# Designing a minibinder for thioredoxin

The target is thioredoxin from Eubacteriales.

Target sequence: MLTELTNQNYNEVFSTEKPLVVEFYSPTCTHCKRTEAGLNEVAEEQGENVVIAKCDITANPALAQQYDVTQLPTLLFIKNGDIREKLVGFTHKLIIAENIKKLV

Starting binder: DPIIEEAERFLEKNPNRFKNPEKGKEIGRQYLAGEISDEEAFSLAVKHASKNILNHFLELADRSKDPKRTLRRLIRLLYERVLQQ

Backbone model:
């Protein structure tokens, strides 16, 4: 459901004109799993109106460093290449949805 | 109401309810006076309130019989409490 973001598809994912949400996570992060459950629900609800991606920081440390990801999960809310909001820690789906709404 | 009582205990443990308490009080006065809608009050809480408190309140509402109504009551409680500070 969510697109896996890597260095290989970075340009494609970030080229979208739609609202973009990126979760930085690791496979063992419990708060990431809770947040990702909400991201999956938002993705189903929003359909093609938003691009939602996730990035495994253990597989992509350079991307994590580029965005100064120091705690997990980190959500970036992006429009036209600009980071409009950065949220750290568990984030409930209604908070996610509200921040997507602000990207219009 | 057990959910409201739990929310009150959580607020007591977490006194930093708004990033800027004076902004929280300003919004709270408007909301409790009926000048902004429930939807606007929630949107402003997402921007200005502690994410830790909002996450907890949202999870409490999820467990209730009526999540929408419960969330409204909890958001109102949040603003009432910042005005008492």
């Amino acid at each position: 459901m969510l697109t896996e973001l890597t260095n290989q598809n970075y340009n494609e994912v970030f080229s979208t004109e739609k609202p973009l949400v990126v979760e930085f996570y690791s496979p063992t992060c419990t708060h990431c799993k809770r947040t990702e459950a909400g991201l999956n629900e938002v993705a189903e609800e929003q359909g093609e109106n938003v691009v939602i991606a996730k990035c495994d920081i253990t597989a992509n440390p350079a991307l994590a460093q580029q965005y100064d990801v120091t705690q997990l999960p980190t959500l970036l809310f992006i429009k036209n290449g600009d980071i409009r909001e950065k949220l750290v820690g568990f984030t409930h789906k209604l908070i996610i949805a509200e921040n997507i709404k602000k990207l219009v | 109401d057990p959910i409201i009582e739990e929310a009150e205990r959580f607020l007591e443990k977490n006194p930093n309810r708004f990033k800027n308490p004076e902004k929280g009080k300003e919004i709270g006065r408007q909301y409790l006076a009926g000048e902004i809608s429930d939807e606007e009050a929630f949107s402003l809480a997402v921007k200005h309130a502690s994410k830790n408190i909002l996450n907890h309140f949202l999870e409490l509402a999820d467990r209730s019989k009526d999540p929408k109504r419960t969330l409204r009551r909890l958001i109102r409680l949040l603003y009432e409490r910042v005005l008492q500070q």

All structures and binding changes here are computed rather than measured, reflecting how a structure prediction model rates each mutant's interface.

## Mutant 1

What does serine in place of Asp62, in the binder's helix 4, do?

Prediction: The mutant ranks lower than the starting design, which remains the reference, meaning the best design so far. Asp62 forms a hydrogen bond with target His92, whereas serine holds no lasting contact, perhaps because it is too short. Binder Glu59 also loses its packing against target Phe90.

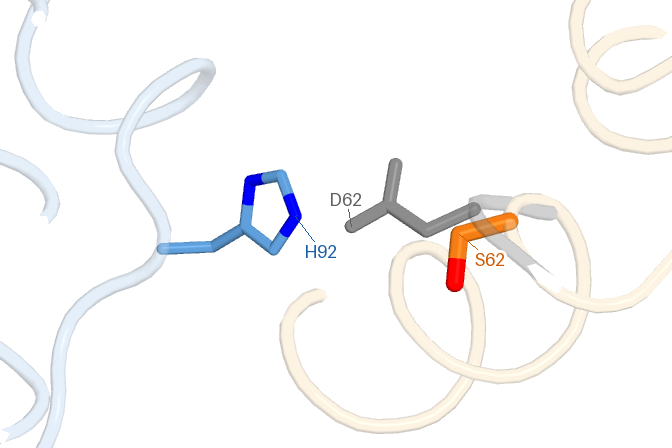
Serine in place of Asp62 beside target His92, with the old side chain gray, the new one orange and the target blue. The close-ups each come from a single predicted structure, whose polar contacts are dashed; only those that persist from model to model count as bonds in the text.

## Mutant 2

How does the binder fare with asparagine in place of Leu58, in helix 4?

Prediction: The modelled interface deteriorates sharply, and Leu58 is kept. Leucine rests against target His92, Leu94 and Ile95, but with asparagine the model cannot place the binder reliably. A polar amide is probably a poor partner for this largely hydrophobic patch.

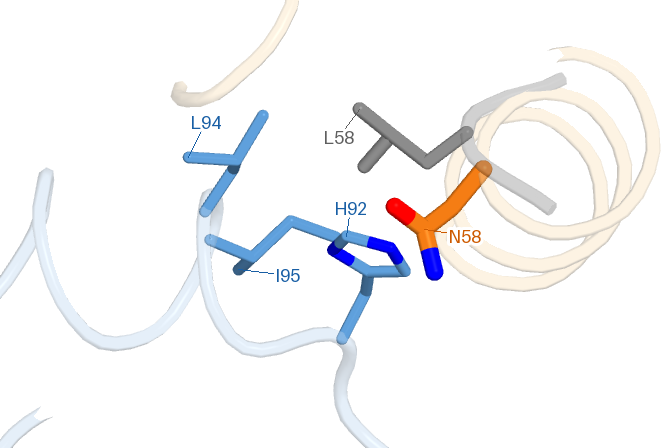
Asparagine in place of Leu58, overlaid on the reference pose, with target His92, Leu94 and Ile95.

## Mutant 3

What follows from aspartate in place of Ser50, in a binder loop?

Prediction: The replacement is predicted to improve binding, and this mutant becomes the reference. Neither serine nor aspartate touches the target consistently, so the contacts do not explain the gain.

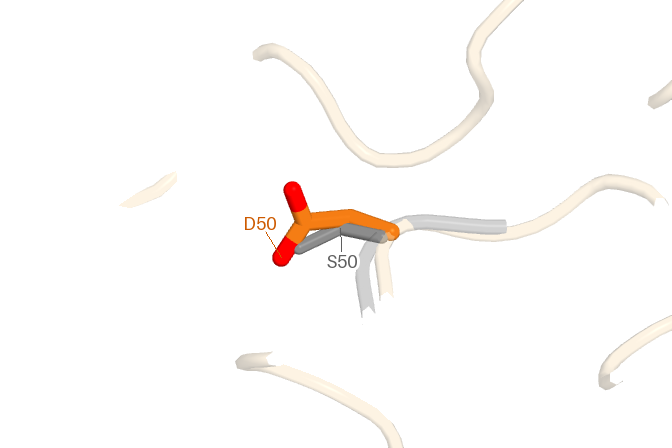
Aspartate in place of Ser50, with no target residue close enough to draw.

## Mutant 4

What if the binder has glutamate in place of Lys13 in helix 1 and lysine in place of Pro21 in helix 2?

Prediction: The mutant ranks about level with the reference and is not adopted. Neither position engages the target before or after, which may be why the changes in charge matter so little.

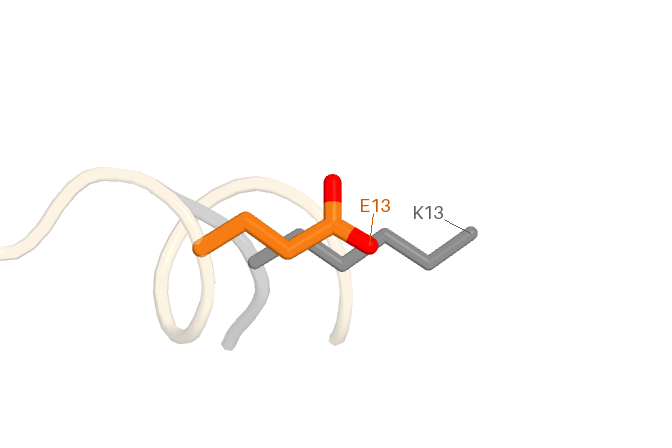
Glutamate in place of Lys13, with no target residue nearby.

## Mutant 5

What is the effect of aspartate in place of Asn20, in a binder loop?

Prediction: It is predicted to be harmless but no help, so the reference stands. Aspartate keeps roughly the shape of asparagine while adding a negative charge, and neither has a steady partner on the target.

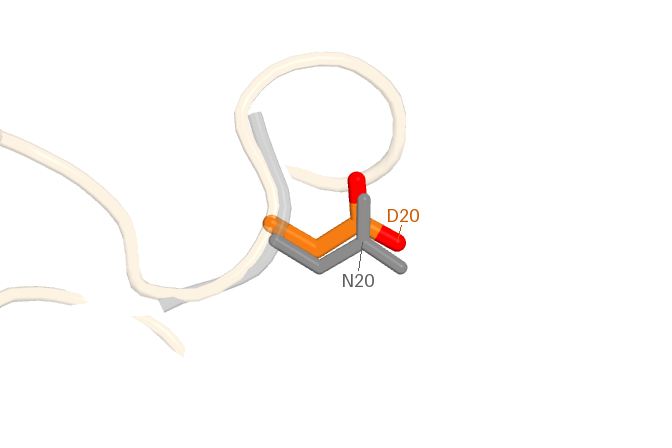
Aspartate in place of Asn20, with no target residue within drawing range.

## Mutant 6

How does the binder respond to glutamine in place of Leu44 in helix 3 and leucine in place of Phe57 in helix 4?

Prediction: This mutant outperforms the reference in silico, and both replacements are carried forward. Neither position makes a persistent target contact in either design, but binder Leu54 now packs against target Ile95. The helices may settle differently and bring it into reach, though neither replacement can be credited alone.

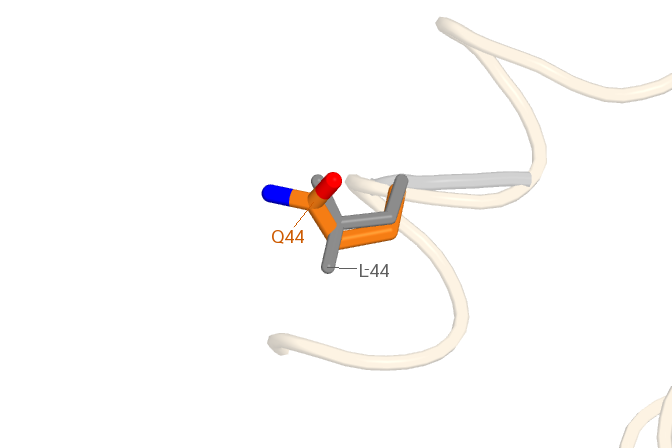
Glutamine in place of Leu44, with no target residue close by.

## Mutant 7

What comes of glutamate in place of Pro21 and serine in place of Glu80, in the binder's helices 2 and 5?

Prediction: The modelled interface neither improves nor deteriorates appreciably, and the reference is retained. Old and new side chains alike lack stable target contacts. Position 21 has now tolerated either charge, each time alongside another replacement.

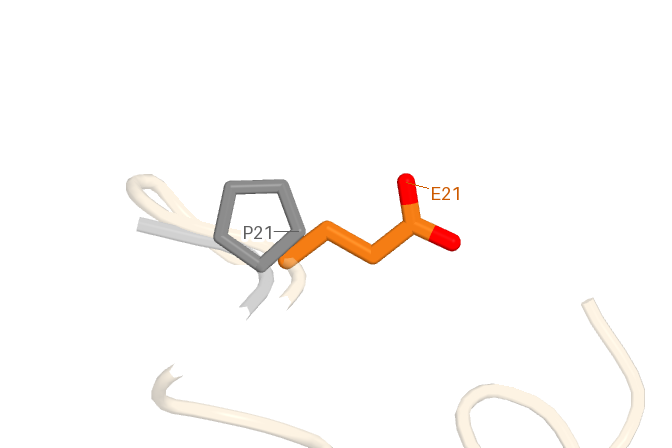
Glutamate in place of Pro21, with no target residue near enough to show.

## Mutant 8

What does arginine in place of Glu59, in the binder's helix 4, do?

Prediction: It is predicted to impair binding, so the reference stays. Glu59 forms a salt bridge with target Arg34 and lies against target Phe90. Arginine preserves the packing but brings a positive charge close to Arg34. Exchanging attraction for repulsion probably accounts for the decline.

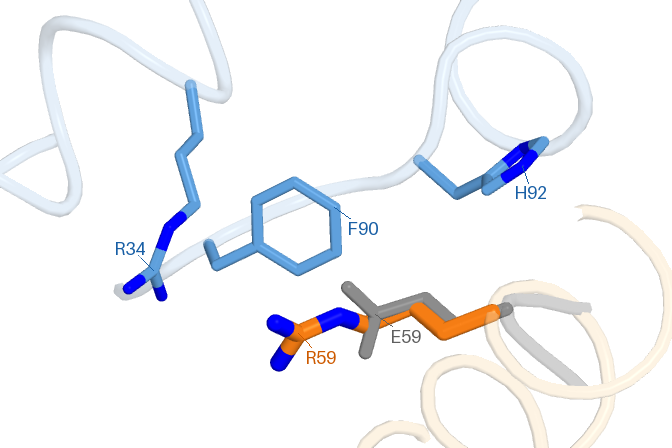
Arginine in place of Glu59, with target Arg34, Phe90 and His92.

## Mutant 9

What if the binder's helix 4 carries alanine in place of Lys51, isoleucine in place of Glu59 and valine in place of Asp62?

Prediction: The mutant ranks far lower and is set aside. In the reference, Lys51 packs against target Leu87 and hydrogen-bonds to Thr91 and the backbone of Val88 and Phe90. Binder Glu59 pairs with target Arg34, and binder Asp62 bonds to target His92. None of the new side chains can form hydrogen bonds, which may be why no dependable docking emerges. Their separate costs are unknown.

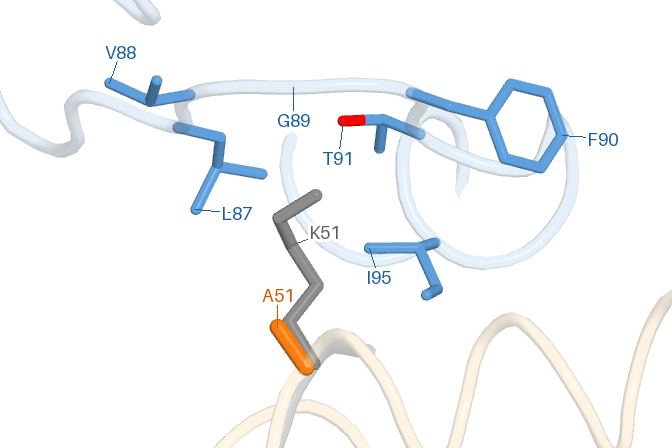
Alanine in place of Lys51, overlaid on the reference pose, with target Leu87 through Thr91 and Ile95.

## Mutant 10

How does the binder fare with arginine in place of Lys47 in helix 3, leucine in place of Glu59 in helix 4 and glutamate in place of Arg73 in helix 5?

Prediction: The combination is predicted to be helpful and becomes the reference. Leu59 gives up the salt bridge to target Arg34 but still packs against target Phe90, whose aromatic ring plausibly suits a hydrophobic neighbour. Arg47 just grazes target Lys102, where Lys47 had no regular contact, and position 73 has none in either form. The salt bridge appears dispensable here, although the gain cannot be assigned to one replacement.

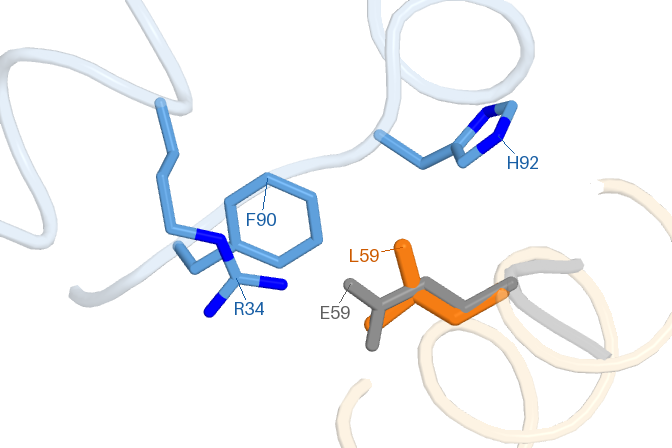
Leucine in place of Glu59, with target Arg34, Phe90 and His92.

## Mutant 11

What follows from isoleucine in place of Lys51, glutamine in place of Leu58 and aspartate in place of Leu59, all in the binder's helix 4?

Prediction: The mutant greatly underperforms in silico, leaving the reference unchanged. Its position on the target becomes uncertain. Isoleucine cannot supply lysine's hydrogen bonds to target Val88, Phe90 and Thr91, while polar groups replace the leucines that covered target Phe90, His92, Leu94 and Ile95. Either kind of loss could contribute.

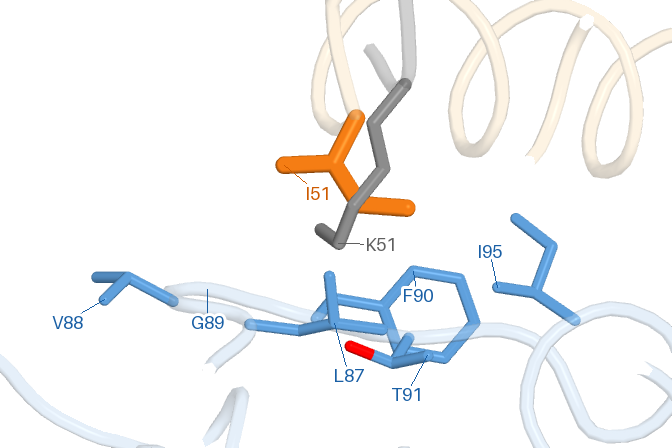
Isoleucine in place of Lys51, with target Leu87 through Thr91 and Ile95.

## Mutant 12

What happens with valine in place of Asn55, tyrosine in place of Leu58 and valine in place of Leu59, again in the binder's helix 4?

Prediction: Together they are predicted to be very harmful, and none is kept. Asn55 hydrogen-bonds to the target backbone at Phe90 and His92 and leans against Phe90. The mutant has no trustworthy binding arrangement. Valine's side chain cannot make those bonds, tyrosine may crowd the patch around target Leu94, and Val59 offers less reach toward target Phe90, but these effects cannot be separated.

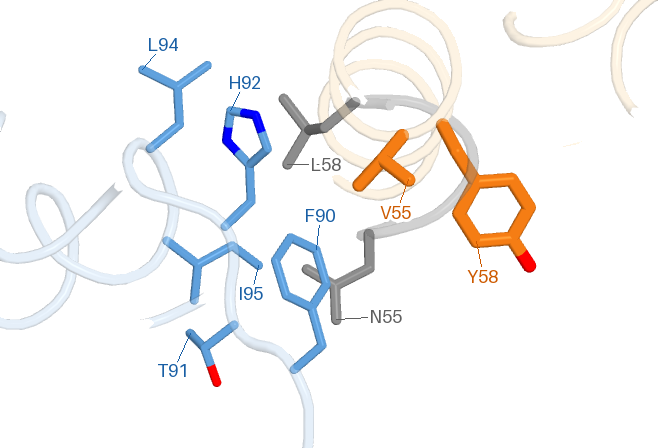
Tyrosine in place of Leu58 and valine in place of Asn55, with target Phe90, Thr91, His92, Leu94 and Ile95.

## Mutant 13

What is the effect of isoleucine in place of Leu58, in the binder's helix 4?

Prediction: The mutant ranks lower, so leucine stays. Both side chains meet target His92, Leu94 and Ile95, so the contacts alone do not explain the drop. Isoleucine branches closer to the backbone, which may fit the patch or the helix less well.

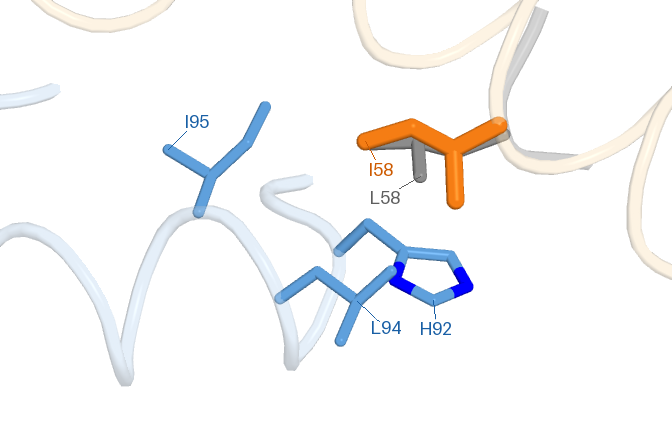
Isoleucine in place of Leu58, with target His92, Leu94 and Ile95.

## Mutant 14

How does the binder respond to lysine in place of Leu58?

Prediction: This replacement is predicted to impair binding severely and is dropped. The model no longer settles on a convincing complex. Burying a charge where leucine met target His92, Leu94 and Ile95 is probably costly, consistent with the result for polar asparagine.

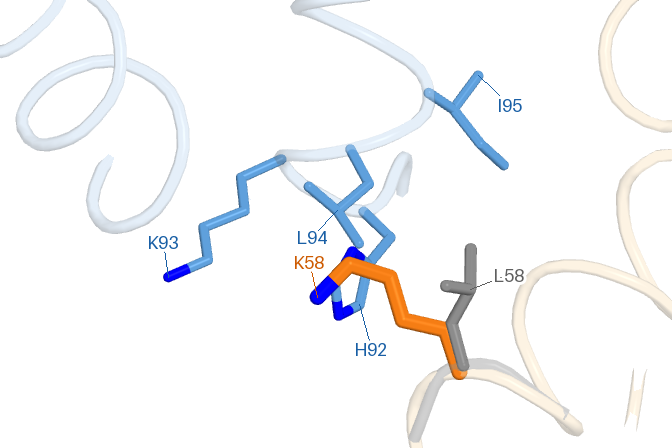
Lysine in place of Leu58, overlaid on the reference pose, with target His92, Lys93, Leu94 and Ile95.

## Mutant 15

What if the binder has alanine in place of Val46 in helix 3, plus isoleucine in place of Leu54 and aspartate in place of Asn55 in helix 4?

Prediction: The modelled interface deteriorates greatly, and the reference holds. Val46 ordinarily sits against target Ile95 and Glu98, and Leu54 against Ile95, but the mutant cannot be docked with confidence. Alanine offers less packing surface, isoleucine changes the shape, and aspartate lacks the amide donor that asparagine can offer the target backbone. Any of these might contribute.

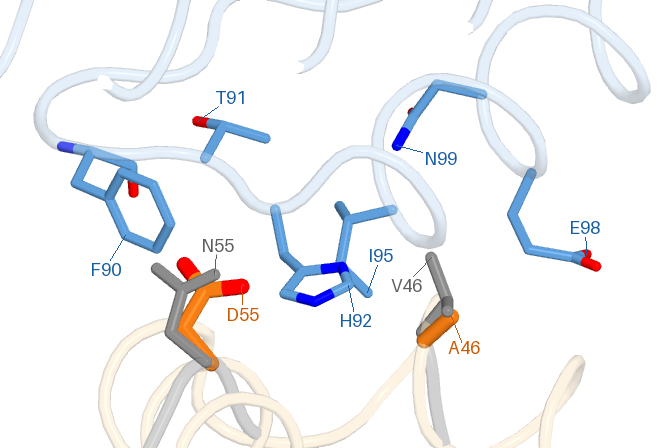
Aspartate in place of Asn55 and alanine in place of Val46, with target residues including Phe90, His92, Ile95 and Glu98.

## Mutant 16

What comes of asparagine in place of Phe42 and glutamate in place of Leu59, in the binder's helices 3 and 4?

Prediction: The pair underperforms the reference in silico and is not carried forward. Phe42 packs against target Leu94, which asparagine only brushes. Glu59 keeps the contact with target Phe90 and restores the salt bridge to target Arg34, while binder Glu39 gains one with target Lys101. The added charge pairs apparently fail to make up for reduced hydrophobic packing.

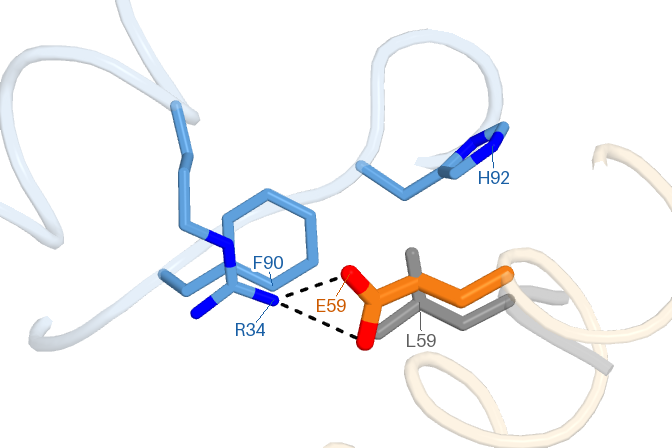
Glutamate in place of Leu59, with target Arg34, Phe90 and His92.

## The best design

Mutant 10 is the best overall and ranks far higher than the start, with a confidently predicted interface. It carries the new residues Gln44, Arg47, Asp50, Leu57, Leu59 and Glu73.

Final binder: DPIIEEAERFLEKNPNRFKNPEKGKEIGRQYLAGEISDEEAFSQAVRHADKNILNHLLLLADRSKDPKRTLRELIRLLYERVLQQ

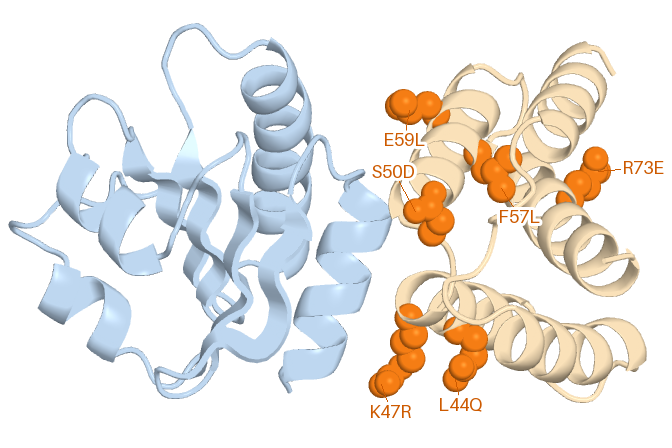
The final complex, with the target pale blue, the binder pale orange and side chains that differ from the start as orange spheres.

## What this target wants from a binder

The predictions favor hydrophobic side chains on binder helices 3 and 4: Phe42 against target Leu94, Val46 and Leu54 against target Ile95, and Leu58 across target His92, Leu94 and Ile95. Leucine ranks above every alternative tried at position 58, even isoleucine. At position 59, beside target Phe90, the best design uses leucine, though glutamate is workable.

They also favor well-placed hydrogen bonds. Binder Lys51 and Asn55 reach the target backbone between Val88 and His92, although both are replaced only in combinations. Binder Asp62 bonds to target His92, and the untested Ser43 to target Glu98.

The predictions argue against polar or charged residues at binder position 58, a positive charge at 59 near target Arg34, shortening Asp62 to serine, and trading hydrophobic packing for salt bridges. Positions without steady target contacts are more forgiving, and some, as Asp50 shows, can improve predicted binding.